Design review of a helical minibinder for a NUDIX hydrolase

A tryptophan on a strand of the target is the landmark of this site, with a phenylalanine on a nearby strand and a helical stretch alongside. The target is a NUDIX hydrolase from Hyphomicrobiales, possibly one domain of it, and the binder is a 74-residue minibinder with two helices. All structures and binding outcomes here are computed predictions, and none comes from an assay.

Target sequence: MAALPLRLSEAGRPELLVVTSRETRRWIVPKGWPMKGLKDHKAAAIEALEEAGVRGTMLRRAAGHYSYWRRTRTDFRLTDVVAYALKVETVLAEWKEREQREARWANLLDAADLVADPELSTLIVRLPLDAKVMKFLGWKMPG

Starting binder: SEEEKRALLEAIEEAMESVERGRHAFMEAVSRFSKGLSEGEFDILFERALEALKPFRRAFKSLVRLYMAVRAAR

The predicted pose of the binder on its target:
């Protein structure tokens, strides 16, 4: 599962927080494996806190899915990730992985250009079309 | 007209879905061809696969921009 850490900029436009992966330093979103006894959206919130230093309100419904190539010892394996929207309310100065990762707020199109995973990129591009996520974020669509 | 607008939006959605399906099929094929590769071959395959997917990303972004423009147009 993954968290999509979202906020509205001062201009009132959606932004996504992206982080670098630890080993390859490619741009991704906070993600991890399911946690025993914990709902996936709550597990995604923990990953956002640990990897990106953000807290907020999680949308309980999944915002989407994407597959990425996970390198194994012997092959690339397509691994499906369920993504949950996080409306960020607090950005911390200190967090667990601060020294291991870069973090960057970007508008949605720039974030889509930055991320390494092709299916994550299209999920980000689609976000303005998801009325439930945009309403949750409080974004008033132009036009 | 509103009928033409609706038809355009549906066509754009279909195009977006087709791009997504083609990309996913390509990614699945790459996964299959990756079996048993050396670490060096593995890295080359991965970088080439990502490069090959850039046109899919460009097409998808264009379709979303077009969708939003049509939707906003009245």
């Amino acid at each position: 599962m993954a968290a999509l850490p979202l906020r509205l900029s001062e201009a009132g436009r959606p932004e996504l927080l992206v982080v670098t992966s630890r080993e390859t330093r490619r741009w991704i979103v906070p993600k991890g494996w399911p946690m025993k006894g914990l709902k996936d959206h709550k597990a995604a919130a923990i990953e956002a806190l640990e990897e990106a230093g953000v807290r907020g309100t999680m949308l309980r419904r999944a915002a989407g899915h994407y597959s990425y190539w996970r390198r194994t010892r012997t092959d690339f394996r397509l691994t499906d990730v369920v993504a949950y929207a996080l409306k960020v309310e607090t950005v911390l100065a200190e967090w667990k992985e601060r020294e291991q990762r870069e973090a960057r707020w970007a508008n949605l199109l720039d974030a889509a250009d930055l991320v390494a995973d092709p299916e994550l990129s299209t999920l980000i591009v689609r976000l303005p079309l998801d009325a439930k996520v945009m309403k949750f974020l409080g974004w008033k669509m132009p036009g | 007209s509103e009928e033409e607008k609706r038809a355009l939006l549906e066509a754009i959605e279909e195009a977006m879905e087709s791009v997504e399906r083609g990309r996913h099929a390509f990614m699945e094929a790459v996964s299959r061809f990756s079996k048993g590769l050396s670490e060096g071959e593995f890295d080359i395959l991965f970088e080439r696969a990502l490069e090959a997917l850039k046109p899919f990303r460009r097409a998808f972004k264009s379709l979303v921009r077009l969708y939003m423009a049509v939707r906003a147009a009245r």

Each mutant is compared with the parent sequence, meaning the best design so far. Swaps are always made in the binder, and the residues they touch belong to the target.

The first mutant combines F46M, L50I and F60W. In the parent sequence, F46 lies against target R26, W69 and F76, L50 against W69 and P118, and F60 against T122, V125 and R126. The predicted effect is negative. No reliable bound arrangement emerges, so there are no new contacts to show which swap is responsible.

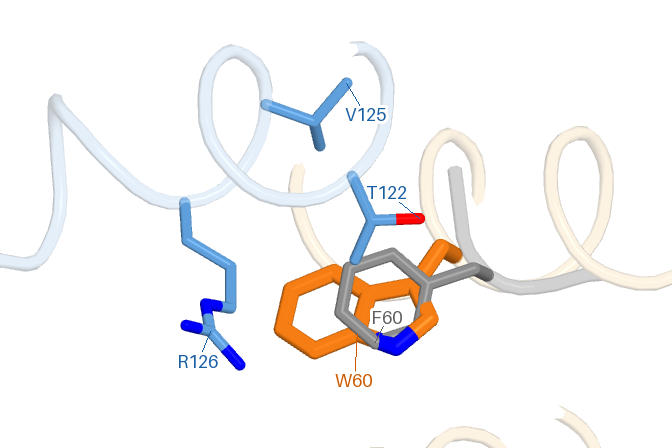
F60W beside target T122, V125 and R126, with the old side chain gray, the new one orange and target residues blue. In every panel, a dashed line is a polar contact in that particular model; the text counts only contacts that most of the models share.

S34K, A49L and F60M come next. S34 touches target D75 and F76 and hydrogen bonds to the F76 backbone, A49 sits on W69, and F60 covers T122, V125 and R126. The calculation disfavors this mutant, again without settling on a dependable placement. Larger side chains at 34 and 49 may crowd the target, but that is only a guess.

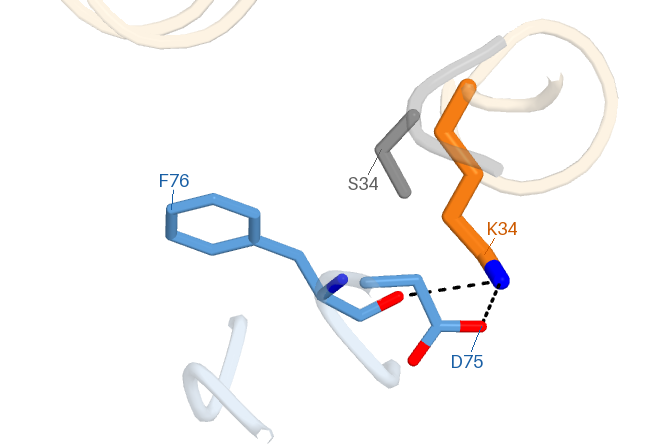
S34K with target D75 and F76.

F46R alone replaces the ring that rests on target R26, W69 and F76. The modelled interface improves greatly, and the mutant becomes the parent sequence. The arginine still lies against R26 and W69 and adds a hydrogen bond to the A116 backbone, despite the like charge of R26 close by. Its long stem and polar tip probably suit a spot that offers both an aromatic surface and backbone oxygen.

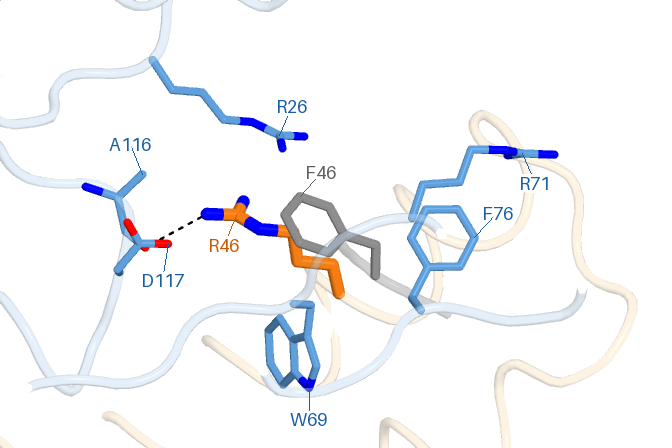
F46R among target R26, W69, F76 and A116.

The next swaps are L37E, E39L and V64S. L37 grazes target F76, E39 rests on it, and V64 contacts V125 and L129. This mutant is expected to be a weaker binder. E37 only brushes T74, L39 meets target R71, and S64 scarcely reaches its hydrophobic neighbors. Binder R46 also loses its backbone hydrogen bond. A hydroxyl may be a poor match for V125 and L129, though the three effects cannot be separated.

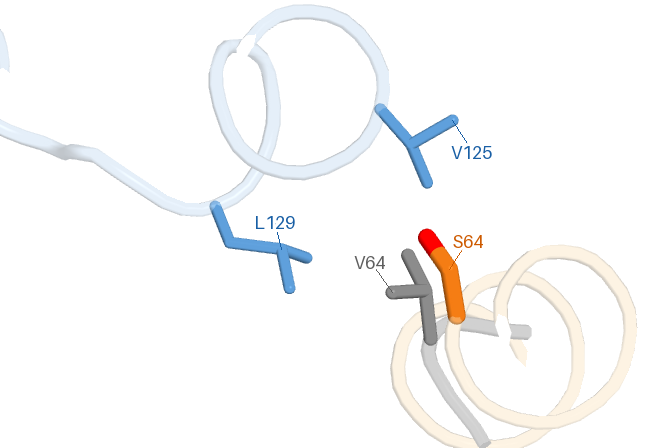
V64S opposite target V125 and L129.

S31A, F42L and Y67K change a serine hydrogen bonded to the target F76 backbone, a ring on W69 and F76, and a tyrosine on L129. The calculation favors the set, and all three are carried forward. A31 lies against F76, K67 keeps the L129 contact, and L42 reaches target R71, T74, D75 and F76. Leucine may fit this loop better than a rigid ring. Binder R46 loses its bond to A116 here too, so that bond appears dispensable.

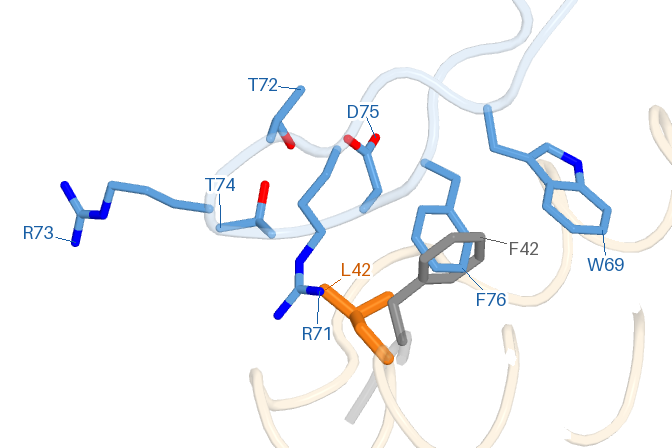
F42L beside target W69 and the stretch from R71 to F76.

R23Q and V64A shorten two side chains. R23 touches target P118 and E119, with a salt bridge to E119 and hydrogen bonds to T122 and the P118 backbone, while V64 contacts V125 and L129. The predicted effect is positive, and both swaps join the parent sequence. Q23 keeps the packing without the polar bonds, and A64 makes little contact. Binder R57 gains contact with P118 and a hydrogen bond to the V115 backbone, so the smaller residues may let the helices settle differently.

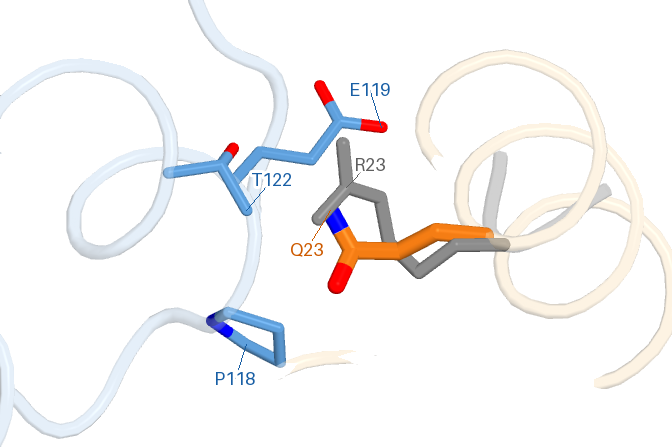
R23Q near target P118, E119 and T122.

Another mutant carries E17Y, M27I and A31K. E17 hardly reaches target R126, and A31 sits on F76. M27 spans Y68, W69, L78 and E119, with a backbone hydrogen bond to W69. The modelled interface deteriorates sharply. Y17 remains peripheral, I27 touches L78, P118 and E119 but loses Y68 and W69, and K31 leaves F76 for L78. Giving up contact with both central aromatics is the likely cost.

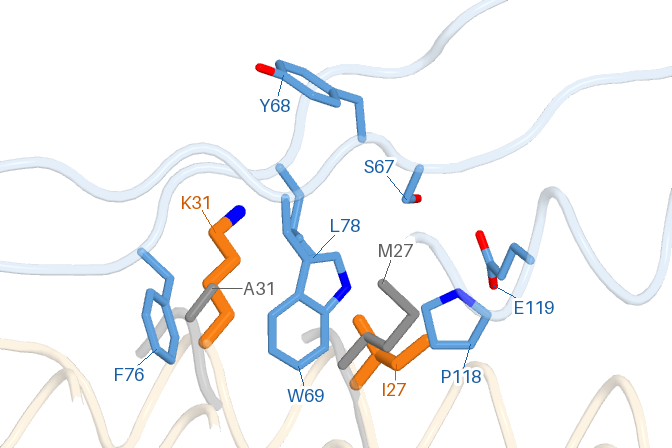
M27I and A31K with target Y68, W69, F76, L78, P118 and E119.

E28R and R71Q alter binder residues resting on target L78 and L129, respectively. The prediction is essentially unchanged, and the parent sequence stays. R28 still lies on L78, suggesting that the stem matters more than the charge, while Q71 only skims L129 and M141.

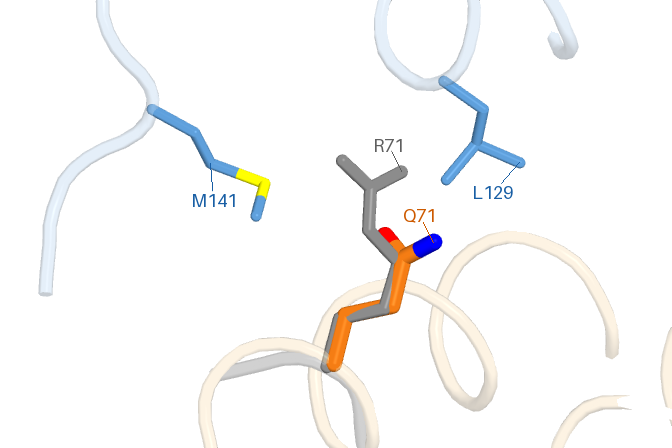
Binder R71Q near target L129 and M141.

E13W and K61F put rings in place of two charges. E13 forms a salt bridge with target R126, and K61 forms one with D113 while touching V125. The calculation disfavors the pair. W13 lies on R126 and F61 on A112 and V125, but both salt bridges are gone, as is binder R57's bond to V115. Aromatic packing seems not to repay the lost polar interactions.

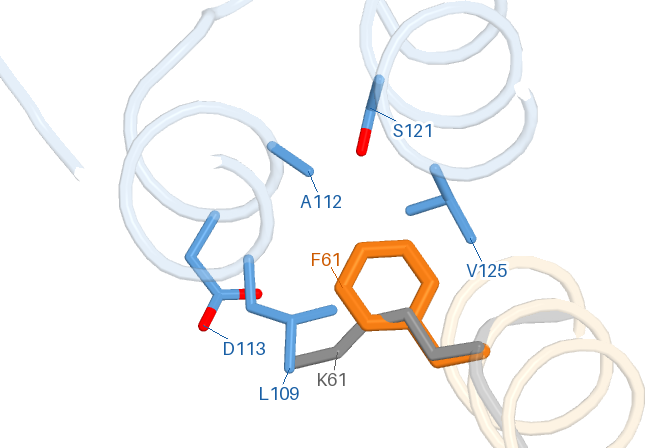
K61F with target A112, D113 and V125.

A49I alone enlarges the alanine on target W69. A weaker binder is expected. Isoleucine still touches W69, while binder Q23 loses E119 and M27 trades Y68 for P118. The branched side chain may nudge the helices out of position, and it is also less suited to a helix than alanine.

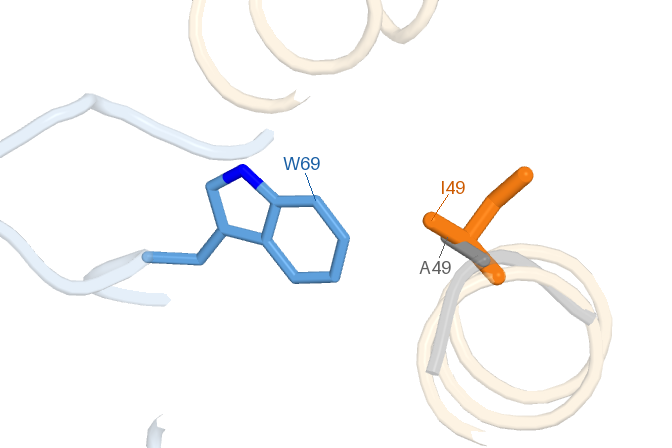
A49I against target W69.

F60I, R65I and R71L are made together. F60 covers target T122, V125 and R126, R65 has no consistent partner, and binder R71 touches L129. The modelled interface improves, and this becomes the parent sequence. I60 touches only T122, I65 reaches L109, and L71 meets M141. Binder E20, Q23 and A64 also gain contacts with the target helix. A smaller residue at 60 and added hydrophobic contacts at the edge could both contribute.

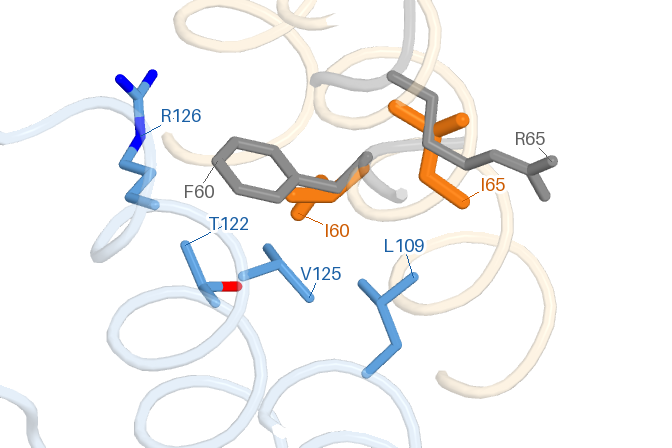
F60I and R65I with target L109, T122, V125 and R126.

E39M, L42I and R46K follow. E39 has a backbone hydrogen bond with target R71, L42 contacts R71, T74, D75 and F76, and R46 lies on R26, W69 and F76. The predicted effect is negative. M39 loses the bond, I42 loses D75, and K46 keeps W69 and F76 but no longer packs against R26. The backbone bond between binder G36 and target T74 also disappears, so a looser hold on the loop may be the cause.

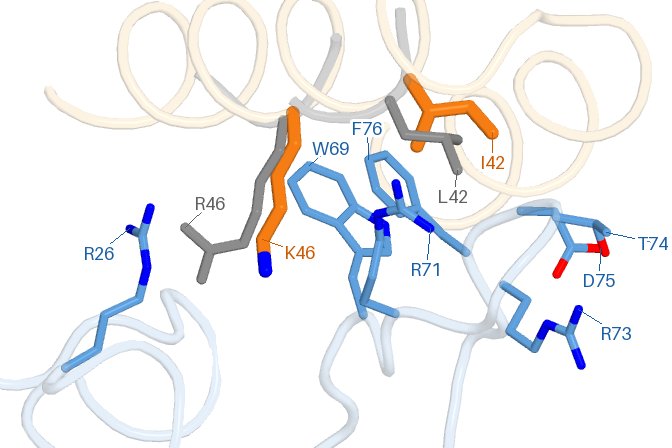
L42I and R46K with target R26, W69, R71, T74, D75 and F76.

Q23R, E39G and R46Q restore one arginine and remove another. Q23 touches target P118 and hydrogen bonds to T122, E39 has its backbone bond with target R71, and R46 spans R26, W69 and F76. The calculation disfavors this mutant. R23 adds E119 and a bond to the P118 backbone, G39 keeps its bond, and Q46 touches only F76. Losing W69 at 46 may outweigh relief from the like charge, and glycine may also weaken the helix.

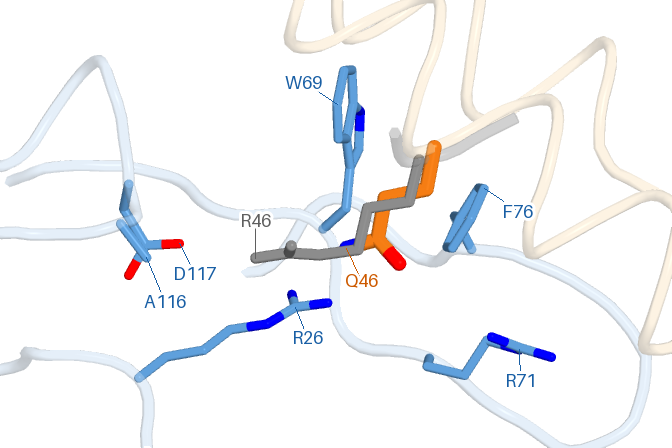
R46Q with target R26, W69 and F76.

D43E lengthens the acid that forms a salt bridge with target R71. The predicted effect is neutral, and the swap is not kept. E43 barely reaches the arginine, suggesting that this bridge contributes little.

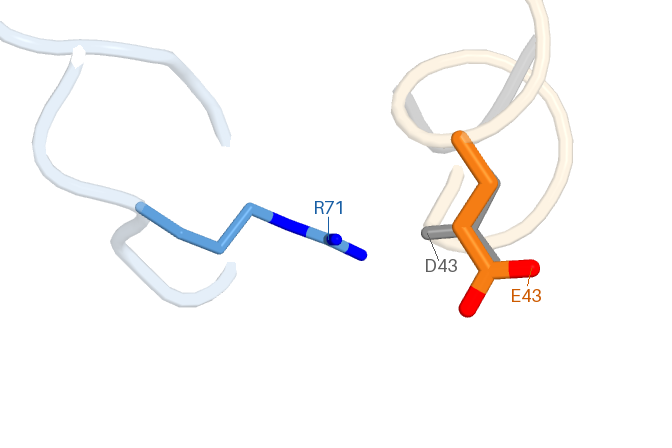
D43E beside target R71.

M16F, S34G and L71F change a methionine on target R126, the serine that touches D75 and hydrogen bonds to F76, and a leucine on M141. The mutant is expected to be a much weaker binder. F16 spreads over T122, V125, R126 and L129, and F71 keeps M141, but the binder shifts. G34 all but leaves F76, and the contacts of binder A31 with F76 and G36 with T74 vanish. The wider contact at 16 may come at the expense of the loop.

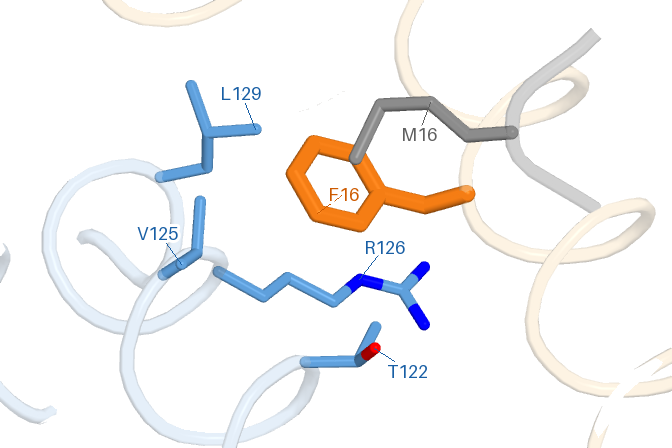
M16F against target T122, V125, R126 and L129.

H24S, M27V and R46F act on the center. H24 hydrogen bonds to target E119, M27 contacts W69, L78 and E119, and R46 lies on R26, W69 and F76. The modelled interface deteriorates. S24 hardly reaches E119, V27 retains only W69, and F46 touches the same three residues as the arginine. The shorter side chains probably leave gaps, and the earlier single swap suggests that phenylalanine at 46 also costs something.

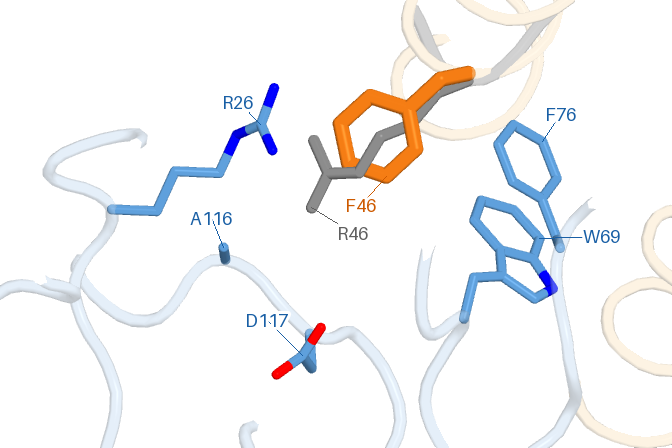
R46F with target R26, W69 and F76.

L50P replaces the leucine that bridges target W69 and P118. The predicted effect is negative. Proline keeps only W69, and binder G36 and E39 lose their backbone bonds to the target. Proline lacks the amide hydrogen that a helix needs, so a distortion may spread toward the loop.

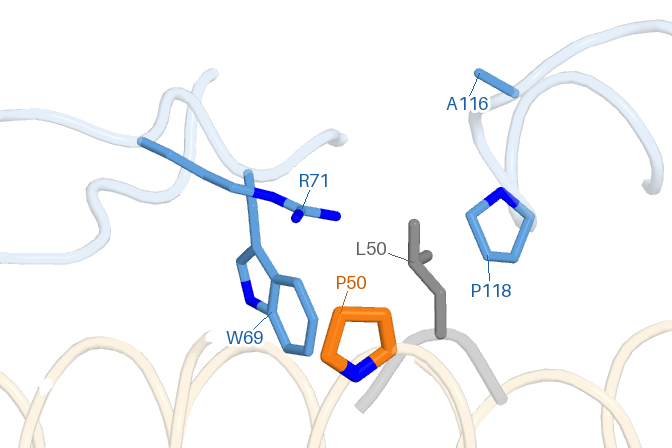
L50P with target W69 and P118.

The best design is the parent sequence as it stands, with R23Q, S31A, F42L, F46R, F60I, V64A, R65I, Y67K and R71L. The calculation favors it strongly over the start and models its interface with confidence.

Final binder: SEEEKRALLEAIEEAMESVERGQHAFMEAVARFSKGLSEGELDILRERALEALKPFRRAIKSLAILKMAVLAAR

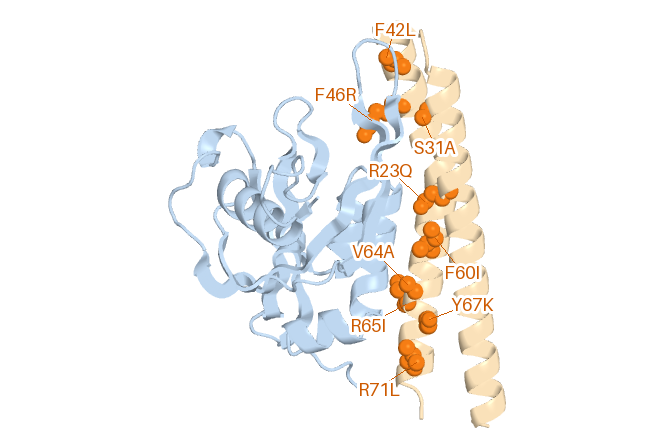
The final complex, with the target pale blue, the binder pale orange and side chains that differ from the start as orange spheres.

Against this target, the predictions favor a close fit around its W69 and F76. The clearest preferences, from single swaps, are arginine over phenylalanine at binder position 46, alanine over isoleucine at 49, and leucine over proline at 50. Grouped swaps suggest a long, unbranched methionine at 27, alanine at 31, serine at 34 and leucine at 42, with the backbone bond from binder G36 to target T74 preserved.

Along the target's helices, the favored design has glutamine at 23, histidine at 24, and aliphatic residues at 60, 64, 65 and 71. Glutamate at 13 and lysine at 61 pair with target R126 and D113, while positions 28 and 43 appear tolerant. The predictions argue against added bulk over W69, proline within the second helix, rings in place of those two charge pairs, and new contacts gained at the expense of the target's loop.